# Nanobody mutations at the interface with a CipC-like antibiotic response protein

The target is a CipC-like antibiotic response protein from Opisthokonta.

Target sequence: MGHDQSKQAHEAIYGDQPPHESSWTHELIGGAAGFAAMKAYEDHVRSTGQQVSHPLMKEMLAGFAAAEVDKLFETKGLDFLDREEAKRQAVQQAHAIAEEKYGPGGTFNG

Starting nanobody, numbered sequentially rather than by an antibody scheme: QVQLVESGGGLVQAGGSLRLSCAASGSIFNIYNMGWYRQAPGKERELVAAIFNSGRTKYADSVKGRFTISRDNAKNTVYLQMNSLKPEDTAVYYCNFVLRLGSGFLARFEHYWGKGTPVTVSS

The two are predicted to dock like this:
């Protein structure tokens, strides 16, 4: 899933009229949370001025993505879903978006 | 058209056991999970147990160790073995199948529900 598709997933879930949460798939959640993780990472770098190595960036993205999935599961009726699968997909999406946006081995510099 | 038919509910004394069954009729494809929910009077419907297409299972904390979910994929049937029943387990139990519709990013889940089977656990 690319950057544009993940942005669309994010807009669907966090927008004004999200589809009912009983219909949400792991792909939708993964795209939305992965995009949110990329934005949180960029905001962190922007606010701290922190220069981040590529491995550290990937760790931060994984942490932000997993945390976003946990928030969704704690606030939405998602008992029918496998939370760990949603986390795996969100982390994979965050990493894929970063690779597309920053290039192989790249990071965000503000 | 998918119809879910539950069986196995009833009245049982505390400490007893019941086995619920739920079979789907009609053509069924792309089952993501099968599960059991319950609703006691005046309460919200809650998940009791689910079995995912991967084979992984999930249980409510209140039933863990006492209830076992299983399935027969050839018959599109899900089972709930309920042991060591307590009065707190009294509820209507609903079978739920979750199907994946569509493909890729735009896929969605649809839920199918049984009519419910009452379970009463007397002290």
């Amino acid at each position: 899933m690319g950057h544009d598709q993940s942005k669309q997933a994010h807009e669907a879930i966090y927008g004004d009229q999200p589809p009912h949460e009983s219909s949400w798939t792991h792909e939708l959640i993964g795209g939305a949370a992965g995009f949110a993780a990329m934005k949180a990472y960029e905001d962190h770098v922007r606010s701290t001025g922190q220069q981040v190595s590529h491995p550290l960036m990937k760790e931060m993205l994984a942490g932000f993505a997993a945390a976003e999935v946990d928030k969704l599961f704690e606030t939405k009726g998602l008992d029918f879903l496998d939370r760990e699968e949603a986390k795996r997909q969100a982390v994979q999406q965050a990493h894929a978006i970063a690779e597309e946006k920053y290039g192989p081995g790249g990071t965000f510099n503000g | 058209q998918v119809q879910l038919v539950e069986s196995g509910g009833g009245l049982v004394q505390a400490g007893g056991s019941l086995r619920l069954s739920c079979a789907a009729s009609g053509s069924i494809f792309n089952i993501y999970n099968m599960g059991w929910y319950r609703q006691a009077p005046g309460k919200e419907r809650e998940l009791v147990a689910a079995i995912f297409n991967s084979g992984r299972t999930k249980y409510a904390d209140s039933v863990k160790g006492r209830f076992t979910i299983s399935r027969d994929n050839a018959k599109n049937t899900v089972y709930l073995q309920m042991n060591s029943l307590k009065p707190e387990d009294t509820a209507v139990y609903y079978c739920n199948f979750v199907l994946r519709l569509g493909s890729g990013f735009l896929a969605r889940f649809e839920h199918y529900w049984g009519k419910g089977t009452p379970v009463t656990v007397s002290s």

All structures and binding effects described here are computed predictions, and none has been measured.

## 1. Asn33Arg + Leu106Tyr

This design models Asn33Arg + Leu106Tyr, and the pair appears to enhance binding. In CDR1, Arg33 rests against target Phe80, whereas asparagine hydrogen-bonds to that residue's backbone. In CDR3, Leu106 has no stable partner, but Tyr106 reaches target Pro19 and Leu28. Binder Arg100, Gly104 and Phe105 also engage target Thr25, while some contacts with target Ser23, Asp79 and Phe80 lapse.

The tyrosine ring plausibly covers more nonpolar surface, although the two contributions cannot be separated. Both mutations are carried forward in the reference, the best design so far.

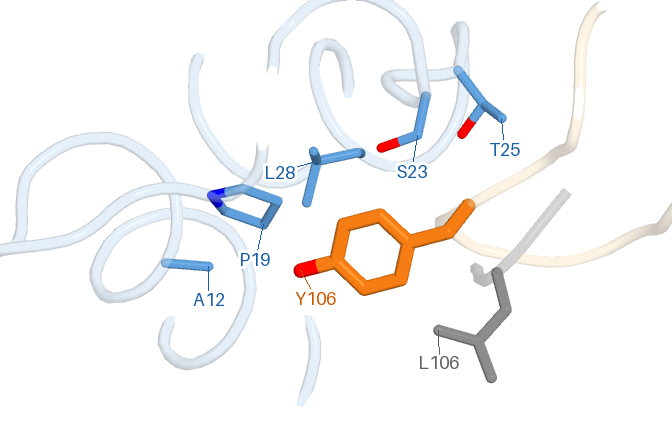
Leu106Tyr near target Pro19 and Leu28, with the old binder laid onto the new pose, the old side chain gray, the new one orange and target residues blue. In every panel, a dashed line is a polar contact in that particular model; the text counts only contacts that most of the models share.

## 2. Phe52Met + Lys58Arg

Relative to the reference, Phe52Met + Lys58Arg greatly reduces predicted binding. In the reference CDR2, Phe52 lies against target Leu81 and Asp82, and Lys58 hydrogen-bonds to the backbone of target Asp79. The variant cannot be placed reliably, so its contacts are unknown. Flexible methionine may be a poor substitute for a flat ring, but either mutation could be responsible. Neither is kept.

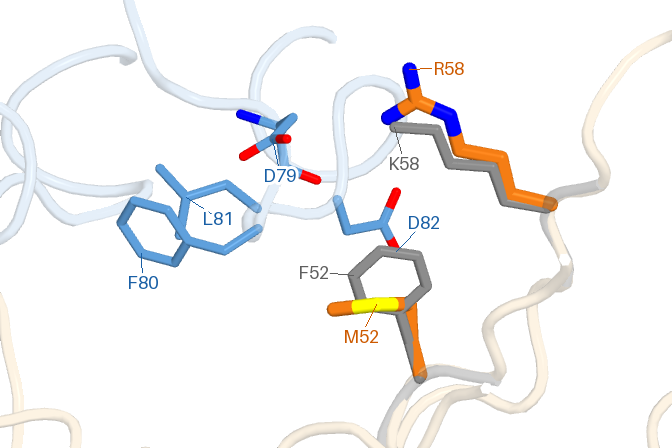
Phe52Met + Lys58Arg laid onto the earlier pose, beside target Asp79, Phe80, Leu81 and Asp82.

## 3. Arg56Met + Phe105Met

With Arg56Met + Phe105Met, the binder is computed to bind far more weakly than the reference. Before mutation, CDR2 Arg56 forms a salt bridge with target Asp82 and touches Glu84, while CDR3 Phe105 contacts target Met1, Gln5, Ala9, Glu27 and Leu28. No dependable complex emerges afterward. Losing a positive charge beside acidic residues, losing an aromatic face, or both could explain the decline.

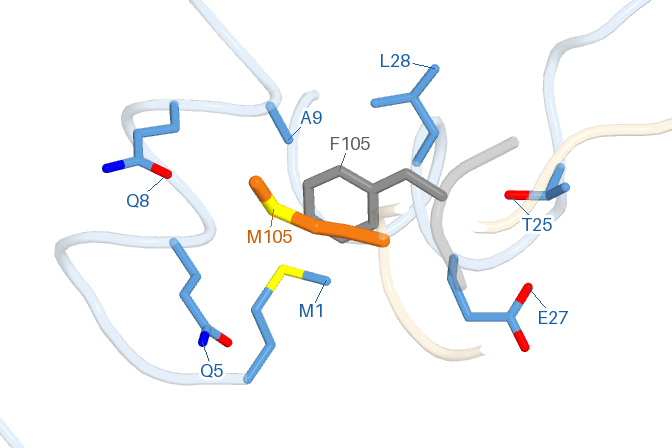
Phe105Met among target Met1, Gln5, Ala9, Glu27 and Leu28.

## 4. Phe109Leu

The Phe109Leu variant is expected to bind much less strongly. In CDR3, Phe109 sits against target Thr25, Phe80 and Leu81. Leucine keeps the first two and adds target Ser23 and Trp24, but gives up Leu81. Among other rearrangements, binder Tyr32 loses its hold on target Leu81 and Asp82. The larger ring may support this part of the interface in a way that the new contacts cannot replace.

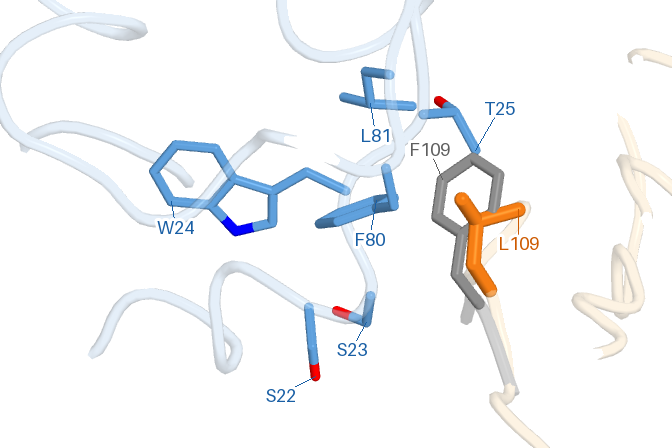
Phe109Leu near target Ser23, Thr25, Phe80 and Leu81, with the old binder laid onto the new pose.

## 5. Phe52Tyr

The predicted effect of Phe52Tyr on affinity is strongly detrimental. Tyrosine preserves the packing against target Leu81 and Asp82 and adds a hydrogen bond to the Phe80 backbone, so the local contacts do not explain the result. Farther away, binder Gly104 and Phe105 lose backbone hydrogen bonds with target Thr25. Accommodating the hydroxyl may therefore disturb the seating of CDR3.

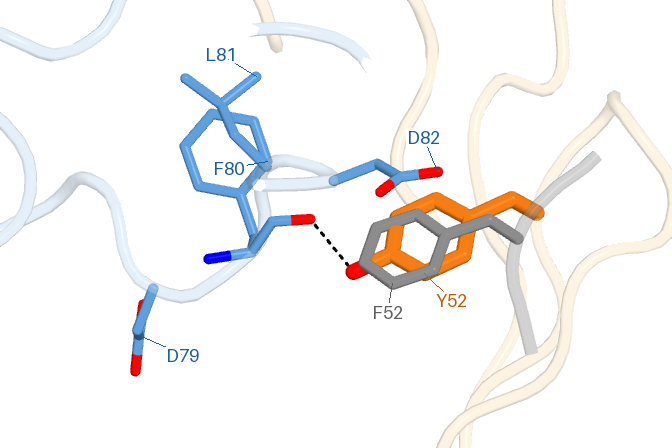
Phe52Tyr beside target Phe80, Leu81 and Asp82.

## 6. Arg33Ile

Arg33Ile is modeled here, and it appears to impair binding severely. Binder Arg33 lies against target Phe80 in the reference, whereas the isoleucine variant has no trustworthy placement. A shorter, branched side chain may lack the reach or the polar tip that this site favors.

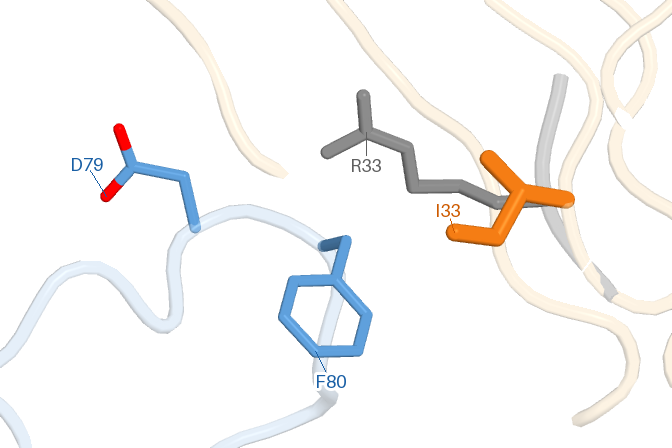
Arg33Ile beside target Asp79 and Phe80.

## 7. Phe105Trp

Relative to the reference, Phe105Trp improves predicted binding. Tryptophan retains the contacts with target Met1, Ala9, Glu27 and Leu28 and the backbone hydrogen bonds to Thr25, while exchanging target Gln5 for Gln8. Its binder neighbor Tyr106 gains a contact with target Trp24.

The larger indole probably fills the space between these helical stretches of the target more completely, without disrupting the backbone pairing. This design becomes the reference.

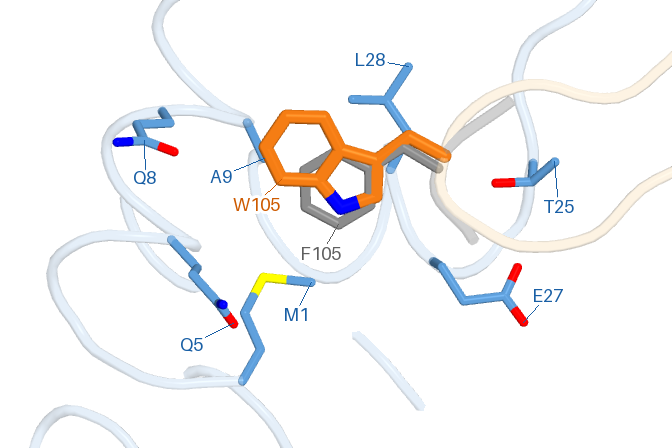
Phe105Trp among target Met1, Gln8, Ala9, Thr25, Glu27 and Leu28.

## 8. Arg33Ile

Evaluated in the Trp105 background, Arg33Ile gives a binder predicted to be far weaker than the reference. Here binder Arg33 both touches target Phe80 and hydrogen-bonds to the backbone of target Asp79. Isoleucine keeps only the Phe80 contact. Binder Lys58 picks up a bond to the same Asp79 backbone, apparently without compensating, which suggests that nonpolar contact alone is insufficient at position 33.

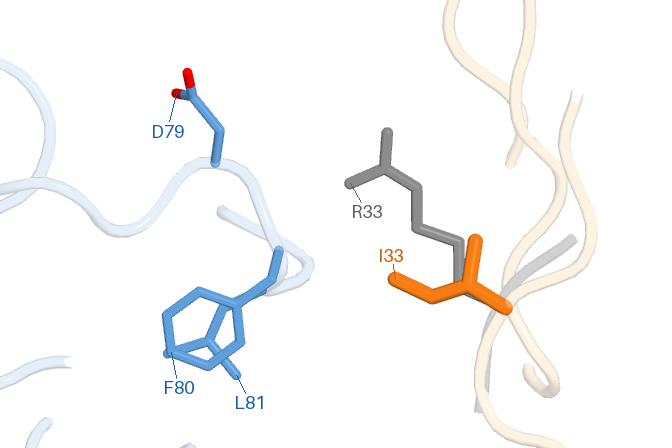
Arg33Ile beside target Asp79, Phe80 and Leu81.

## 9. Tyr106Leu + His111Asn

The Tyr106Leu + His111Asn variant is expected to bind much less strongly. In the reference CDR3, Tyr106 covers target Pro19, Ser23, Trp24 and Leu28, and His111 meets target Phe80. The variant's binding geometry is unresolved. Each mutation replaces a ring with a smaller group, so reduced packing at either site is a plausible cause.

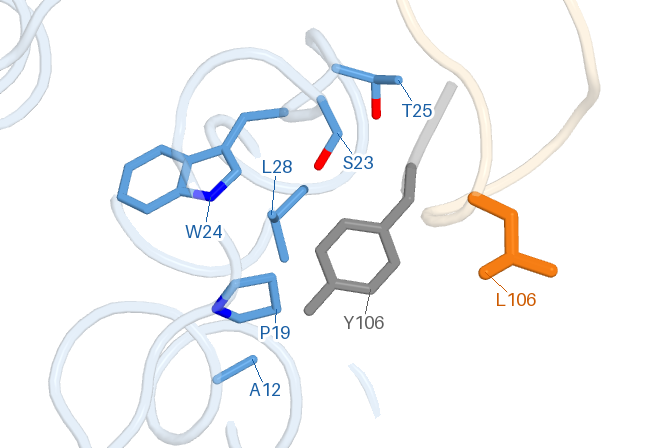
Tyr106Leu laid onto the earlier pose, near target Pro19, Ser23, Trp24 and Leu28.

## 10. Arg56His + Tyr106Asp

The computed effect of Arg56His + Tyr106Asp on affinity is highly detrimental. With no reliable structure for the variant, only the old contacts offer clues. Histidine is shorter than arginine and mostly neutral, making it an unlikely salt-bridge partner for target Asp82. Aspartate would bring a charge to the largely nonpolar patch at target Pro19, Trp24 and Leu28. Either change could be costly.

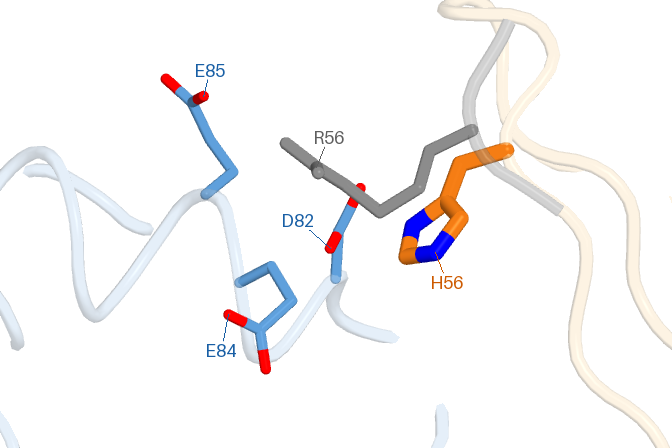
Arg56His beside target Asp82, Glu84 and Glu85.

## 11. Trp105Gly + Phe109Ala

This design models Trp105Gly + Phe109Ala, and the pair appears to impair binding greatly. Gly105 sustains none of the tryptophan's contacts, and Ala109 keeps target Phe80 but loses Ser23, Thr25 and Leu81. The binder shifts position: its Tyr32 loses hydrogen bonds to target His26 and Asp82, while its Ser54 gains one to Asp82. Removing both rings probably deprives CDR3 of the bulk that holds it in place.

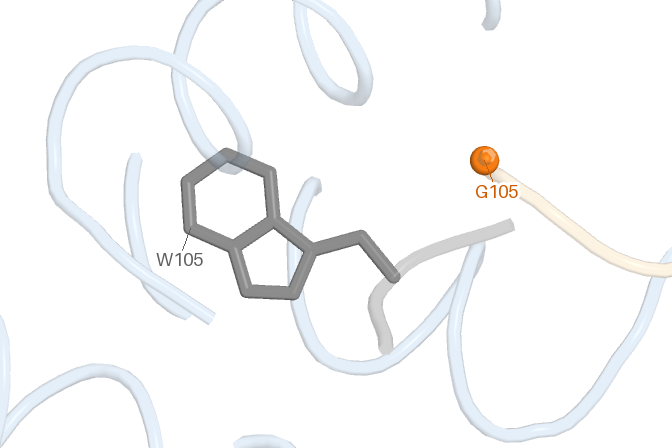
Trp105Gly with the old binder laid onto the new pose and no target residue close enough to be drawn.

## 12. Tyr32Arg

Relative to the reference, Tyr32Arg reduces predicted binding. In CDR1, Tyr32 links two target segments, lying against His26 and Leu81 and hydrogen-bonding to His26 and the Asp82 backbone. Arginine only grazes target His26, although binder Ser54 gains a bond to target Asp82. A rigid ring with a polar tip seems to suit this junction better than a flexible, charged chain.

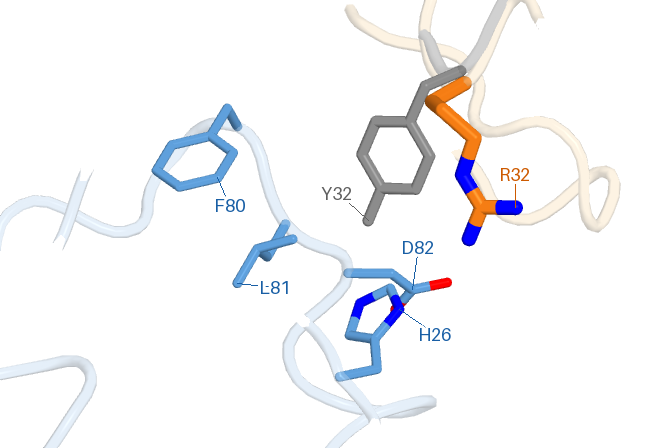
Tyr32Arg near target His26, Leu81 and Asp82.

## 13. Tyr32Lys + Tyr106His

With Tyr32Lys + Tyr106His, the binder is computed to bind far more weakly than the reference. Its placement is too uncertain to assign contacts. Lysine, like arginine, may fail to reproduce the tyrosine's bridge between target His26 and Leu81. Histidine offers a smaller, more polar ring to target Pro19, Trp24 and Leu28. The share due to each mutation is unknown.

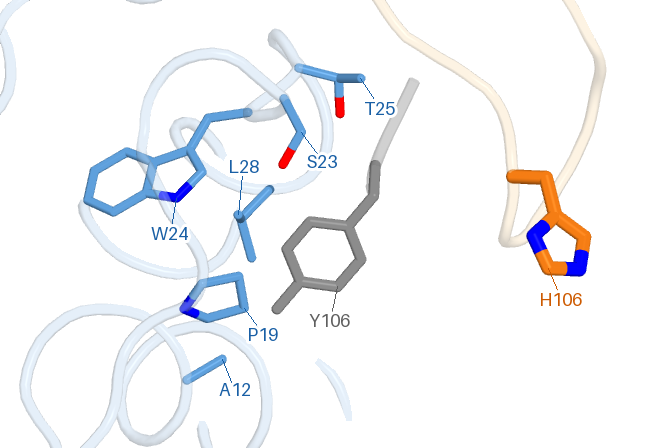
Tyr106His laid onto the earlier pose, near target Pro19, Trp24 and Leu28.

## 14. Phe52Lys + Arg56Asn

The Phe52Lys + Arg56Asn variant is expected to bind much less strongly. These CDR2 mutations remove the ring that meets target Leu81 and Asp82 and the charge that pairs with Asp82, and no credible bound arrangement results. Lysine supplies a positive charge nearby, but this apparently cannot replace the original combination of shape and charge.

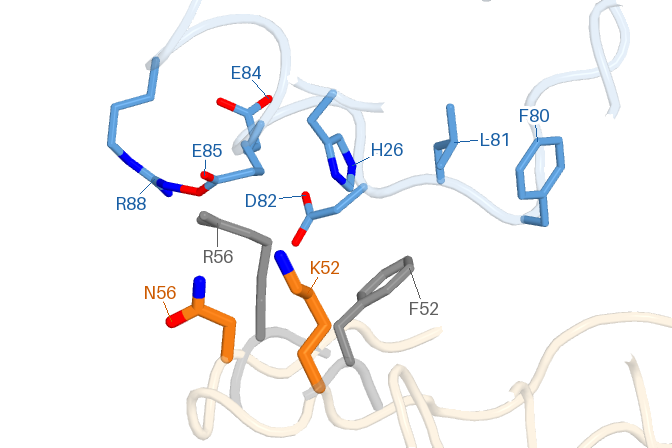
Phe52Lys + Arg56Asn near target Leu81, Asp82, Glu84 and Glu85.

## 15. Trp105Ile

The predicted effect of Trp105Ile on affinity is strongly detrimental. Isoleucine touches only target Met1 and Gln5, giving up Gln8, Ala9, Glu27, Leu28 and the backbone hydrogen bonds to Thr25. Binder Arg100 and Gly104 also release target Thr25, and new contacts from binder Lys58, Tyr106 and Arg108 do not make up the difference. This single mutation suggests that position 105 needs a broad aromatic surface, beyond simple hydrophobicity.

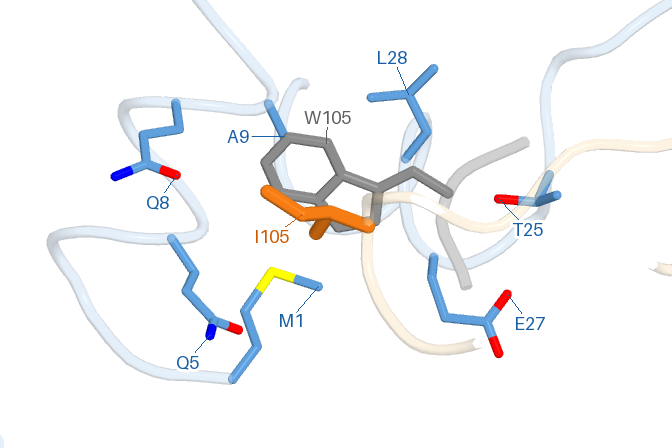
Trp105Ile among target Met1, Gln5, Thr25, Glu27 and Leu28.

## 16. Trp105Gly + Ala107Glu

Trp105Gly + Ala107Glu is modeled here, and it appears to impair binding severely. The variant yields no reliable complex. Glycine removes the indole that spans target Met1 to Leu28 in the reference and may loosen CDR3. Binder Ala107 pairs backbone to backbone with target Ser23, where a larger, charged glutamate might fit poorly, though its own effect is not isolated.

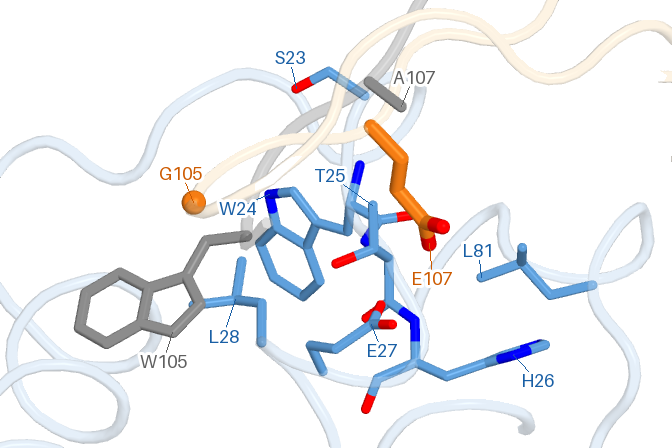
Trp105Gly + Ala107Glu laid onto the earlier pose, near target Ser23, Thr25, Glu27 and Leu28.

## 17. Arg33Phe + Tyr106Thr

Relative to the reference, Arg33Phe + Tyr106Thr sharply reduces predicted binding. The new contacts cannot be established. A phenylalanine side chain cannot donate the hydrogen bond that arginine offers the target Asp79 backbone, and threonine is probably too small to cover target Pro19, Trp24 and Leu28. Both losses may contribute.

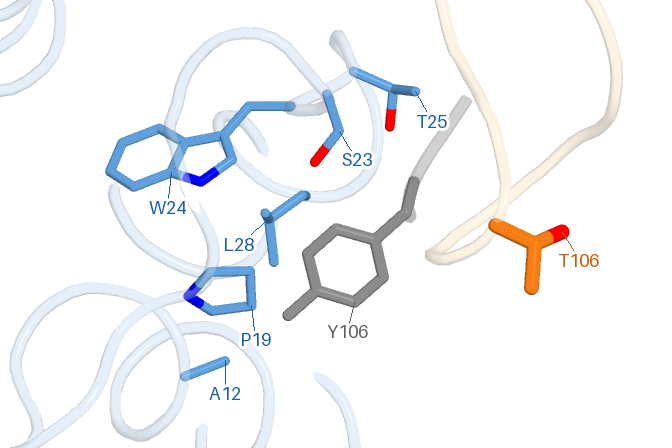
Tyr106Thr laid onto the earlier pose, near target Pro19, Trp24 and Leu28.

## 18. Phe52Tyr + Arg100Tyr

With Phe52Tyr + Arg100Tyr, the binder is computed to bind far more weakly than the reference. Its position on the target is uncertain. In the reference CDR3, Arg100 touches target Thr25 and forms a salt bridge with Glu27, which neutral tyrosine cannot maintain. However, Phe52Tyr alone is already strongly unfavorable in design 5, so this result does not establish how much the salt bridge matters.

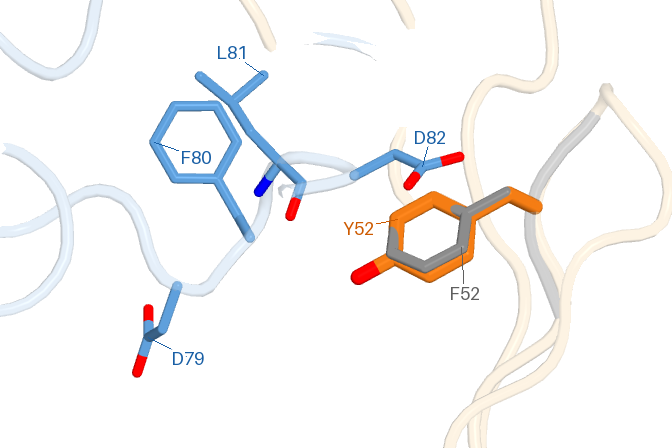
Phe52Tyr laid onto the earlier pose, beside target Phe80, Leu81 and Asp82.

## 19. Trp105Tyr + Phe109Asn

The Trp105Tyr + Phe109Asn variant is expected to bind much less strongly. No convincing complex is obtained. Tyrosine remains aromatic but offers less surface than tryptophan to target Met1, Ala9 and Leu28. Asparagine puts a small polar amide where a ring meets target Phe80 and Leu81. A penalty at position 109 would agree with design 4, but both mutations may matter.

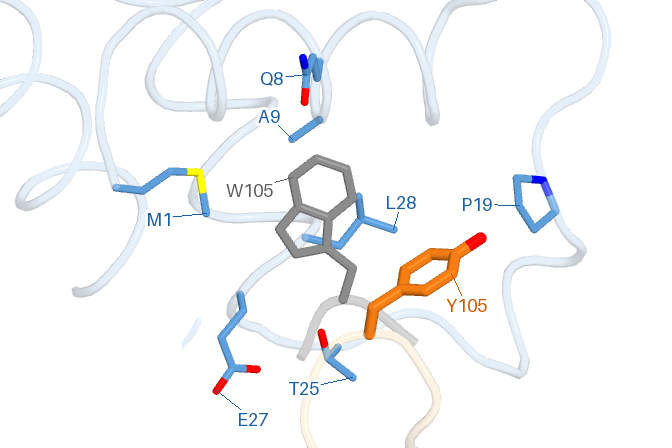
Trp105Tyr laid onto the earlier pose, among target Met1, Gln8, Ala9, Glu27 and Leu28.

## Final design and target preferences

Design 7 is the best overall, carrying Asn33Arg + Phe105Trp + Leu106Tyr. Its predicted binding is far better than that of the starting nanobody, and its interface is modeled with moderate confidence.

Final sequence: QVQLVESGGGLVQAGGSLRLSCAASGSIFNIYRMGWYRQAPGKERELVAAIFNSGRTKYADSVKGRFTISRDNAKNTVYLQMNSLKPEDTAVYYCNFVLRLGSGWYARFEHYWGKGTPVTVSS

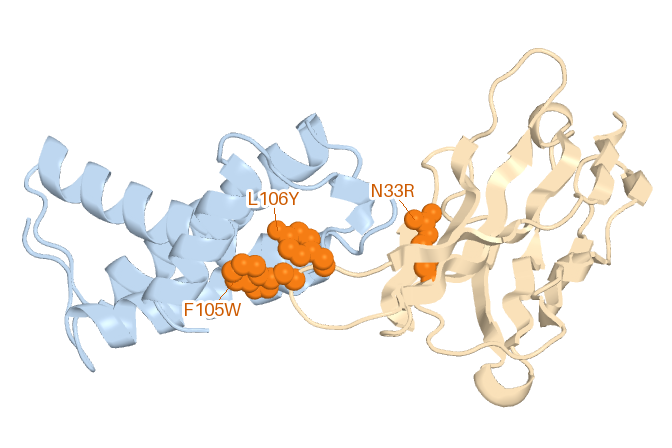
The final complex, with the target pale blue, the binder pale orange and the side chains changed by Asn33Arg + Phe105Trp + Leu106Tyr as orange spheres.

The predictions favor an aromatic CDR3. Tryptophan is preferred at position 105, against target Met1, Ala9 and Leu28, and phenylalanine at 109, where it links target Thr25 to Phe80 and Leu81. Tyrosine at 106 appears to suit target Pro19 and Trp24, although it is only ever changed alongside another residue. The loop's backbone hydrogen bonds to target Thr25 accompany both improvements and seem worth preserving.

Along the target loop from Asp79 to Asp82, the predictions favor binder Tyr32 and Arg33, each combining packing with hydrogen bonding, and Phe52 without an added hydroxyl. Binder Arg56 and Arg100 complement target Asp82 and Glu27, respectively, though neither is tested alone. The changes to avoid are shrinking the interface rings, replacing them with aliphatic or charged groups, and making position 33 purely nonpolar. A new hydrogen bond is not enough to improve predicted binding when established contacts are lost elsewhere.